Scientist: The target is a nuclear transport factor 2 family protein from Paracoccaceae, and the sequence here may be only one domain of it. The binder is a nanobody of 112 residues. Both chains are numbered sequentially from their first residue, so the nanobody numbers don't follow an antibody scheme.
Target sequence: MQYSEVIAQMKRRADCLLRGDLDNLVKEYVFPFPVDLLSTRLVVCNPEDGRAMLDLQRKSLIERGVTTLHPEVTAIDLPRTGRLRIWVDWHEMAPTQDAVRVSSAVYYCSVHGGQLKFEMINYVRLSMPEMQPQFAALALSA
Starting nanobody: EVQLVESGGGLVQAGGSLRLSCVASGIDFDDTSMAWYRQPPGNERDWVATIGRDREYYADSVKGRFTVSRDNAKNTLYLQMNSLEPEDTATYYCWDNDNYIWGQGTLVTVSS
What does the site on the target look like?

Colleague: It is mostly nonpolar, with a few charged residues. A loop of the target runs through Tyr29, Val30, Phe31 and Pro32 and leads to Pro34. The site also includes Val43, Cys45, Asn46 and Pro47. The charged residues include Arg83, Lys117 and Glu119. The structures and the binding outcomes discussed here are all computed predictions, and none has been tested by experiment.

Scientist: And how does the starting nanobody sit there?

Colleague: In the model, framework residues make much of the contact. The binder's Tyr37 and Trp102 rest against the target's Val30, and Tyr37 also hydrogen-bonds to the backbone of Phe31. The binder's Glu44 forms a salt bridge with the target's Lys117, and its Trp47 covers Asn46 and Pro47. The three CDRs fill in the rest.

Scientist: Start with the second CDR. What does Thr50Leu do to the parent sequence?

Colleague: It is expected to hurt binding badly, so Thr50 stays. The binder's Thr50 touches the target's Pro32 and Cys45, and its side chain hydrogen-bonds to the backbone of Cys45. With leucine, the model finds no dependable placement for the nanobody, so there are no new contacts to read. A likely reason is that leucine has no polar group to make that hydrogen bond.

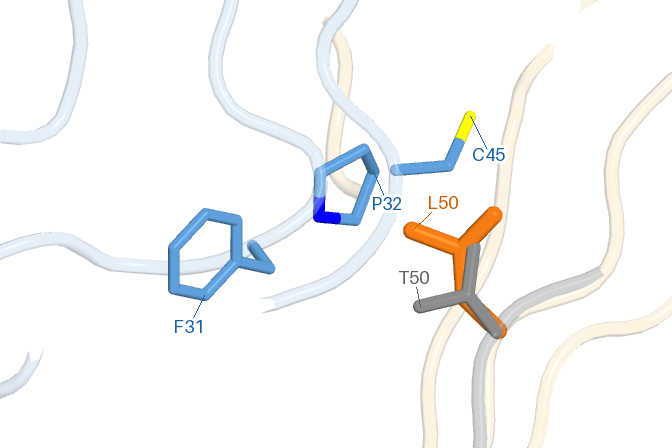
Thr50Leu laid onto the parent's pose, with the old side chain in gray, the new one in orange and the target's Phe31, Pro32 and Cys45 in blue. Only one of the repeated predictions is pictured each time, with dashes for its possible hydrogen bonds; the text goes by what most predictions agree on, which may be fewer bonds.

Scientist: Two positions along, Gly52Met puts a long side chain where there is none. How does that variant fare?

Colleague: It is predicted to bind better, and Met52 joins the parent sequence. Gly52 has no steady contact with the target, whereas Met52 reaches the target's Val43, Cys45 and Leu140. Nearby, the binder's Arg53 gains a hydrogen bond to the backbone of Ser141, and Arg55 now lies against Leu140. The gain probably reflects nonpolar surface added against nonpolar neighbors.

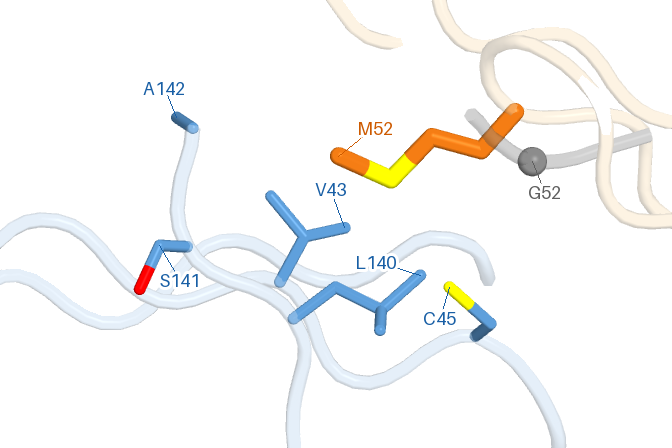
Gly52Met, shown with the target's Val43, Cys45, Leu140, Ser141 and Ala142.

Scientist: In the third CDR, Tyr100Arg swaps an aromatic ring for a positive charge. What happens?

Colleague: The variant is far inferior by the score, and Tyr100 is kept. In the parent sequence, the backbone of Tyr100 hydrogen-bonds to the target's Arg83, while the residue also lies against Glu119 and Met120. The arginine version gives no trustworthy pose. The target has both a like charge, Arg83, and an opposite one, Glu119, in this area, so the contacts alone don't explain the result.

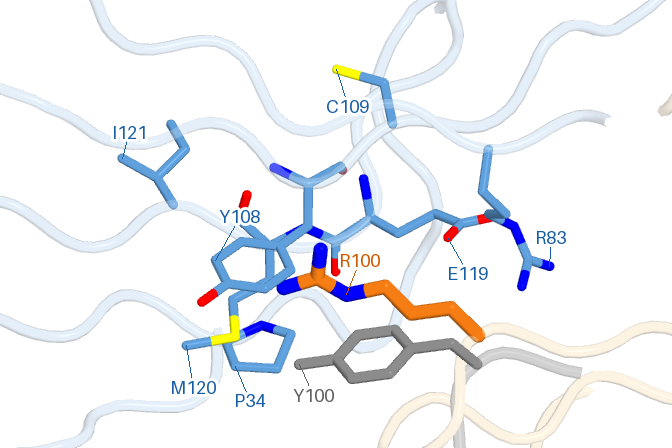
Tyr100Arg laid onto the parent's pose, near the target's Pro34, Arg83, Tyr108, Cys109, Glu119, Met120 and Ile121.

Scientist: Back in the second CDR, what about Tyr57Leu?

Colleague: Predicted binding is sharply reduced, and the replacement is dropped. The binder's Tyr57 covers the target's Cys45 and Asn46. Once leucine takes its place, the modelled complex is no longer reliable. Leucine is nonpolar but has no aromatic ring, and the missing ring is the plausible cause.

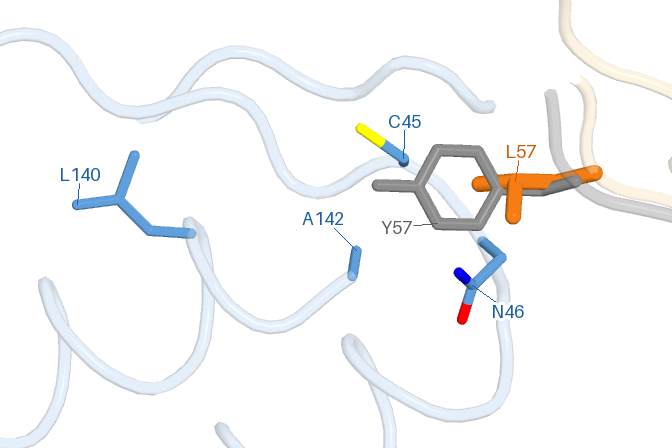
Tyr57Leu, with the target's Cys45, Asn46, Leu140 and Ala142.

Scientist: The first CDR has a small polar residue at position 33. Does Ser33Lys help or hurt?

Colleague: It is expected to hurt, and by a large margin, so Ser33 remains. That serine sits against the target's Pro32. No convincing pose comes back for the lysine variant. Lysine is long and charged, which is probably a poor match for a nonpolar proline.

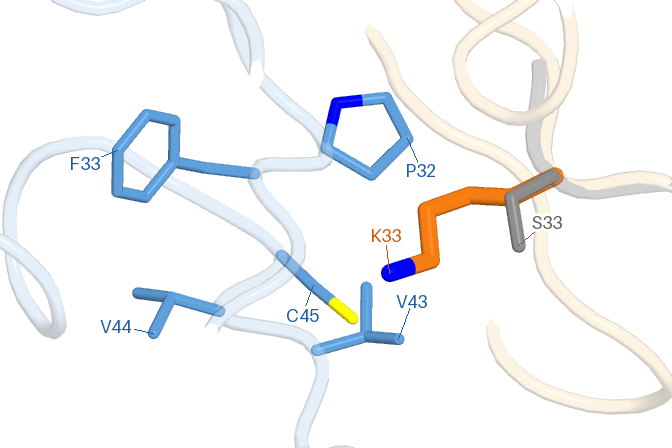
Ser33Lys laid onto the parent's pose, with the target's Pro32, Phe33, Val43, Val44 and Cys45.

Scientist: Asn97Leu, in the third CDR, trades a polar side chain for a nonpolar one of similar size. What is the verdict?

Colleague: This one is predicted to bind much worse, and it is not carried forward. Asn97 lies against two target prolines, Pro32 and Pro34, which might seem to invite leucine. Yet the model can't place the leucine variant with any certainty. The loss of a polar group may matter here, though the listed contacts of Asn97 are only packing ones and don't prove it.

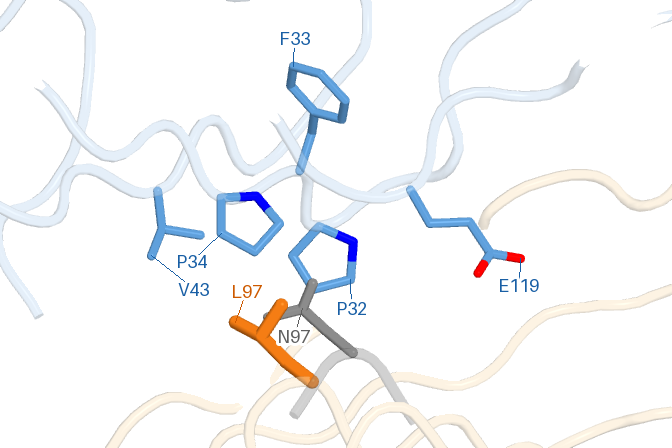
Asn97Leu, with the target's Pro32, Phe33, Pro34, Val43 and Glu119.

Scientist: Position 50 comes up again, this time as Thr50Phe. Does an aromatic side chain suit it?

Colleague: No, predicted binding falls steeply, and threonine is retained. As before, Thr50 touches the target's Pro32 and Cys45 and hydrogen-bonds to the backbone of Cys45. The phenylalanine variant yields no pose worth trusting. Like leucine, phenylalanine can't supply the side-chain hydrogen bond, so the same inference covers both.

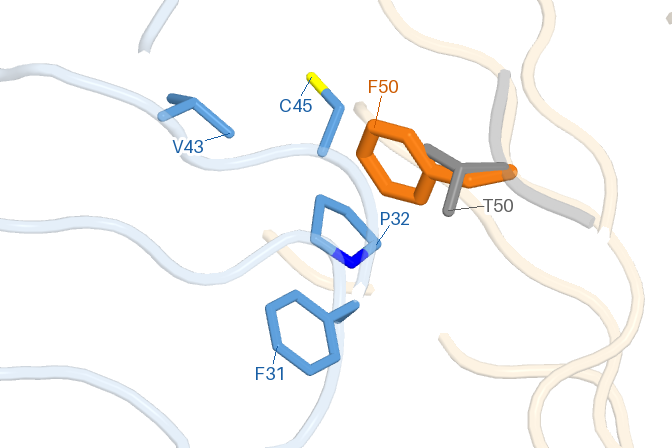
Thr50Phe laid onto the parent's pose, with the target's Phe31, Pro32, Val43 and Cys45.

Scientist: Thr32Ile is in the first CDR. What does it do?

Colleague: It is superior by the score, and Ile32 becomes part of the parent sequence beside Met52. The contacts offer no explanation, because neither Thr32 nor Ile32 has a steady contact with the target. Any benefit would have to be indirect, and the model doesn't show how it arises.

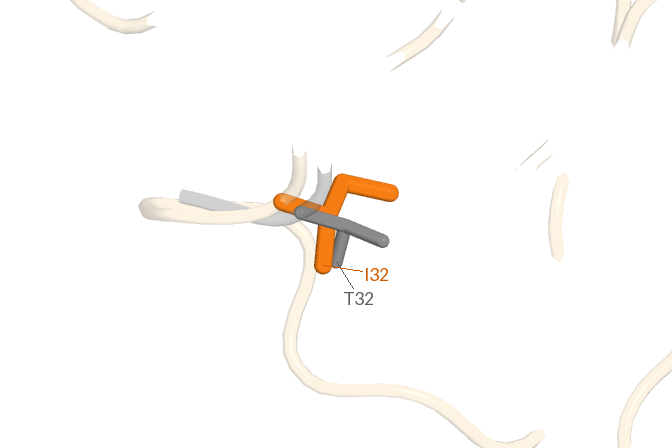
Thr32Ile, where no target residue is close enough to be drawn.

Scientist: How about Trp95Val, which shrinks a large aromatic residue in the third CDR?

Colleague: The variant is expected to do far worse, and Trp95 stays. In the parent sequence that tryptophan lies against the target's Val30 and Glu119. With valine, the nanobody has no settled position on the target. Valine is nonpolar too, but much smaller and not aromatic, so it probably leaves much of that surface uncovered.

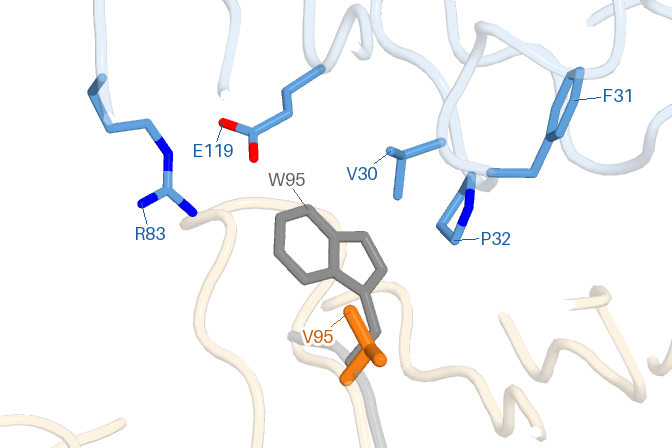
Trp95Val laid onto the parent's pose, with the target's Val30, Phe31, Pro32, Arg83 and Glu119.

Scientist: Position 97 returns as Asn97Thr. One polar residue replaces another, so does anything change?

Colleague: Yes, predicted binding is improved, and Thr97 is carried forward. Thr97 keeps the contacts with the target's Pro32 and Pro34, and its side chain adds a hydrogen bond to the backbone of Pro32. A compact side chain with both a polar and a nonpolar part seems to suit this spot, which is also consistent with the poor result for leucine.

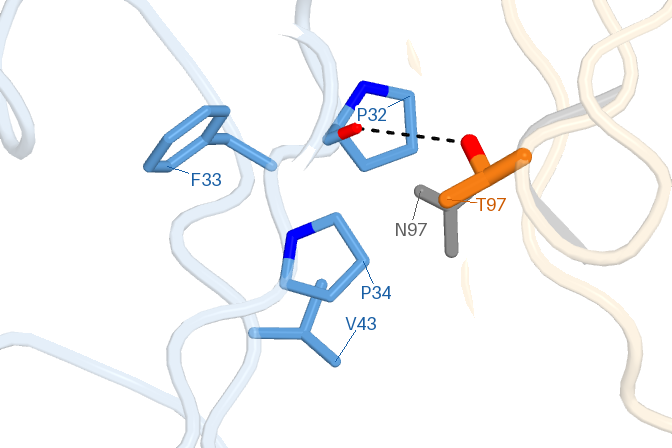
Asn97Thr, with the target's Pro32, Phe33, Pro34 and Val43.

Scientist: Arg53Lys keeps the positive charge in the second CDR. Is that enough?

Colleague: Apparently not: the variant is predicted to bind worse, and Arg53 is kept. The side chain of Arg53 hydrogen-bonds to the backbone of the target's Ser141, while Lys53 has no steady contact. The binder's Met52 and Arg55 also lose their hold on Leu140. Charge alone therefore doesn't seem to replace what arginine does here.

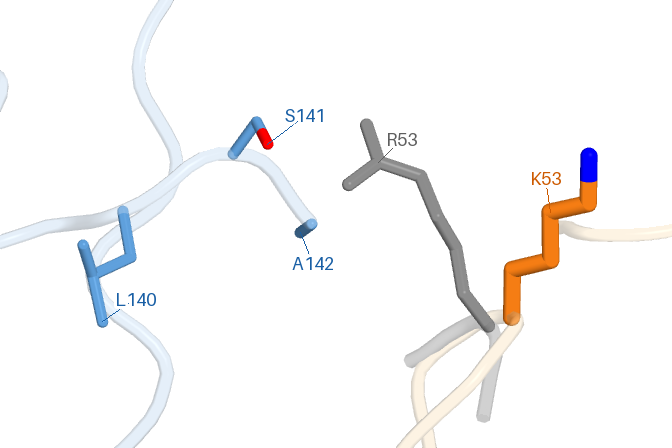
Arg53Lys, with the target's Leu140, Ser141 and Ala142.

Scientist: And Ser33Val, a nonpolar choice at the position where lysine was tried?

Colleague: Predicted binding is essentially unchanged, and the parent sequence keeps its serine. Both Ser33 and Val33 rest against the target's Pro32. Elsewhere, the backbone of the binder's Tyr100 loses a hydrogen bond to the target's Arg80. Small uncharged side chains appear to be tolerated at this position.

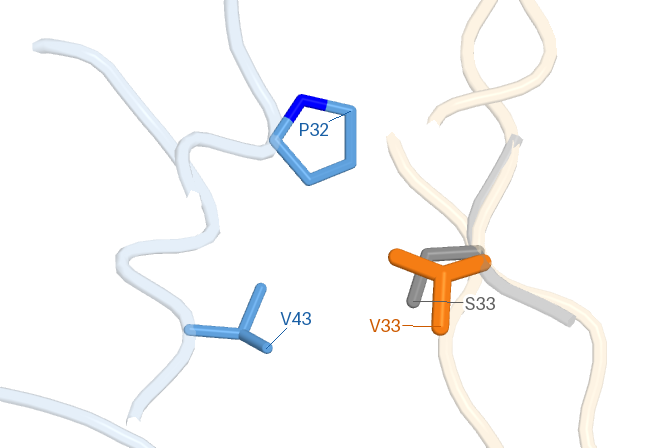
Ser33Val, with the target's Pro32 and Val43.

Scientist: Ala35Leu enlarges a small residue in the first CDR. What comes of it?

Colleague: It is expected to weaken binding severely, and Ala35 remains. The alanine has only a marginal contact with the target's Phe31 and Pro32. For leucine, the prediction gives no firm pose. The extra bulk may not fit there, but without a pose that is only an inference.

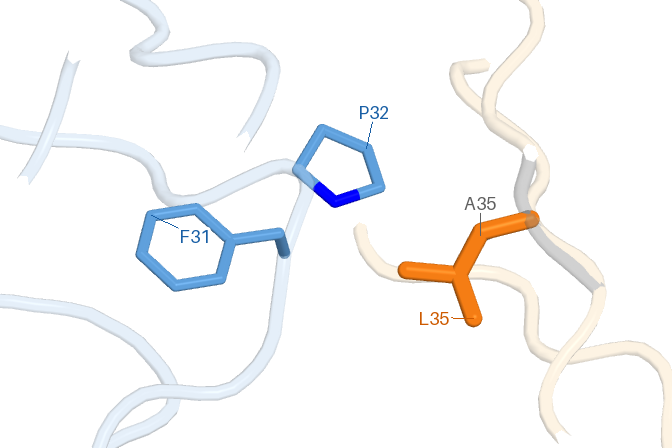
Ala35Leu laid onto the parent's pose, with the target's Phe31 and Pro32.

Scientist: Tyr100Arg now appears a second time, on a parent sequence that has since gained Ile32 and Thr97. Is the answer the same?

Colleague: It is not. This time the variant is predicted to bind better, and Arg100 is carried forward. Tyr100 used its backbone to hydrogen-bond with the target's Arg80 and Arg83, and lay against Glu119 and Met120. Arg100 keeps the backbone bond to Arg83 but loses the one to Arg80. It forms a salt bridge with Glu119 and touches Arg83 and Tyr108.

Scientist: Is there a cost, and why does the result differ from the earlier one?

Colleague: There are costs: Arg100 sits close to the like charge of Arg83, and the binder's Ser33 loses its contact with Pro32. The pairing with Glu119 may outweigh them. As for the reversal, Ile32 and Thr97 both arrived in between, and no variant separates their effects, so the cause remains open.

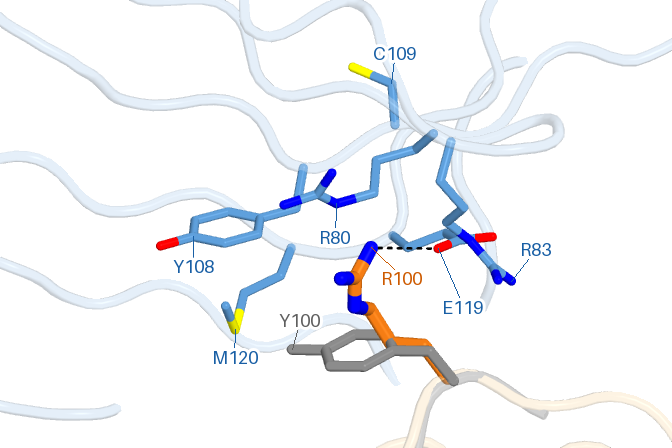
Tyr100Arg on the later parent sequence, with the target's Arg80, Arg83, Tyr108, Cys109, Glu119 and Met120.

Scientist: Tyr57Phe removes only a hydroxyl group. What does that do?

Colleague: Very little: predicted binding is about the same, and Tyr57 stays in the parent sequence. Phe57 still covers the target's Cys45 and Asn46, and it also touches Leu140. Since leucine did so badly here and phenylalanine does not, the aromatic ring seems to matter more than the hydroxyl.

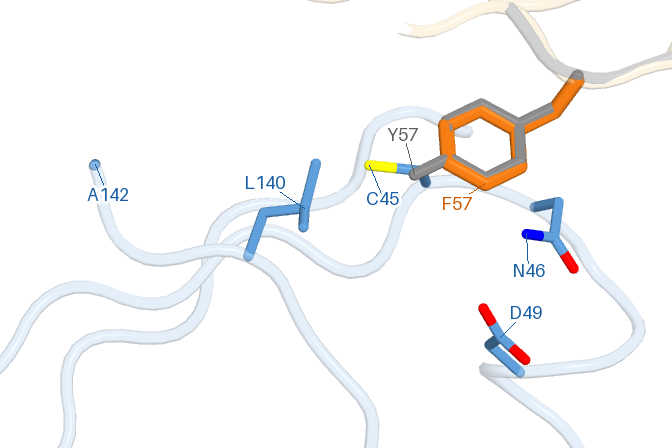
Tyr57Phe, with the target's Cys45, Asn46, Asp49, Leu140 and Ala142.

Scientist: Arg100Glu reverses the charge at position 100. What follows?

Colleague: The variant is inferior by the score, so Arg100 is retained. The salt bridge with the target's Glu119 is gone, and Glu100 instead places a like charge near it. There are gains, since the backbone of residue 100 bonds to both Arg80 and Arg83, and the binder's Ser33 regains Pro32. However, Thr97 loses Pro32. Repulsion from Glu119 is the likeliest reason for the decline.

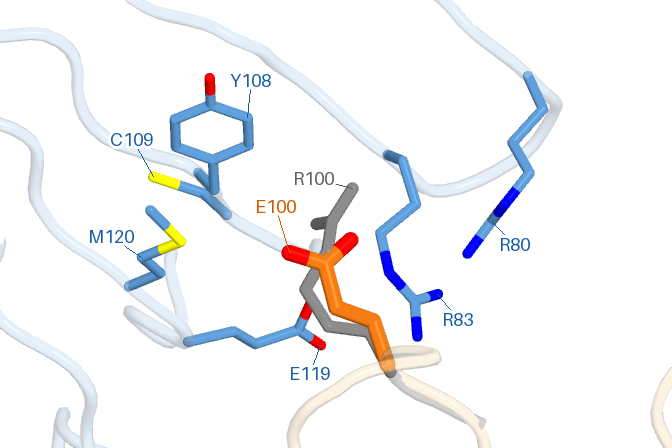
Arg100Glu, with the target's Arg80, Arg83, Tyr108, Cys109, Glu119 and Met120.

Scientist: Which sequence comes out best overall?

Colleague: The parent sequence as it now stands, with Gly52Met, Thr32Ile, Asn97Thr and Tyr100Arg together. It is predicted to bind far better than the starting nanobody, and its modelled interface is confident.
Best design: EVQLVESGGGLVQAGGSLRLSCVASGIDFDDISMAWYRQPPGNERDWVATIMRDREYYADSVKGRFTVSRDNAKNTLYLQMNSLEPEDTATYYCWDTDNRIWGQGTLVTVSS

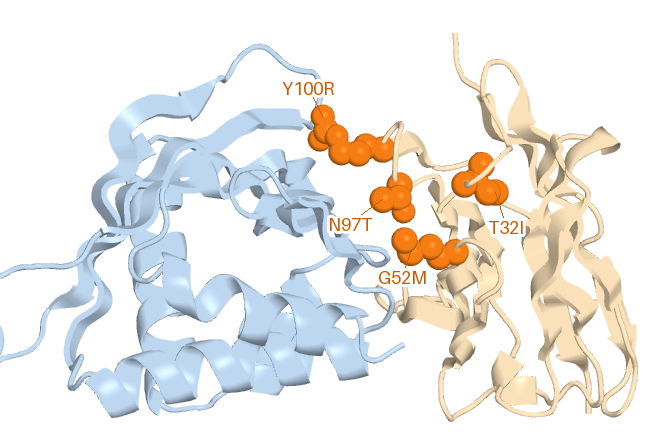
The whole final complex, with the target in pale blue, the binder in pale orange and the side chains that differ from the start as orange spheres.

Scientist: So what does this target want from a binder?

Colleague: The predictions favor a broad nonpolar and aromatic surface, with a few well-placed polar groups. On the binder, Tyr37, Trp95 and Trp102 cover the target's Val30, while Trp47 covers Asn46 and Pro47. Of these, only Trp95 was varied, and valine was a poor substitute. Position 57 favors an aromatic ring, either tyrosine or phenylalanine. Position 52 favors methionine over glycine, probably for its nonpolar contact with Val43 and Cys45.

Scientist: And the polar and charged positions?

Colleague: Position 50 favors threonine, which can hydrogen-bond to the backbone of Cys45. Position 97 also favors threonine, against Pro32 and Pro34, although its extra hydrogen bond is not among the final design's contacts. Arginine is preferred to lysine at 53. Glu44 pairs with Lys117 but was never varied. At 100, arginine opposite Glu119 is favored in the final setting, but it failed in an earlier one, so that lesson depends on the rest of the sequence.

Scientist: What should a designer avoid?

Colleague: The predictions argue against leucine at 50, 57 and 97, phenylalanine at 50, lysine at 33, leucine's added bulk at 35 and a negative charge near Glu119. Ile32 is worth keeping on its predicted benefit, but with no contact to explain it, it teaches no general rule.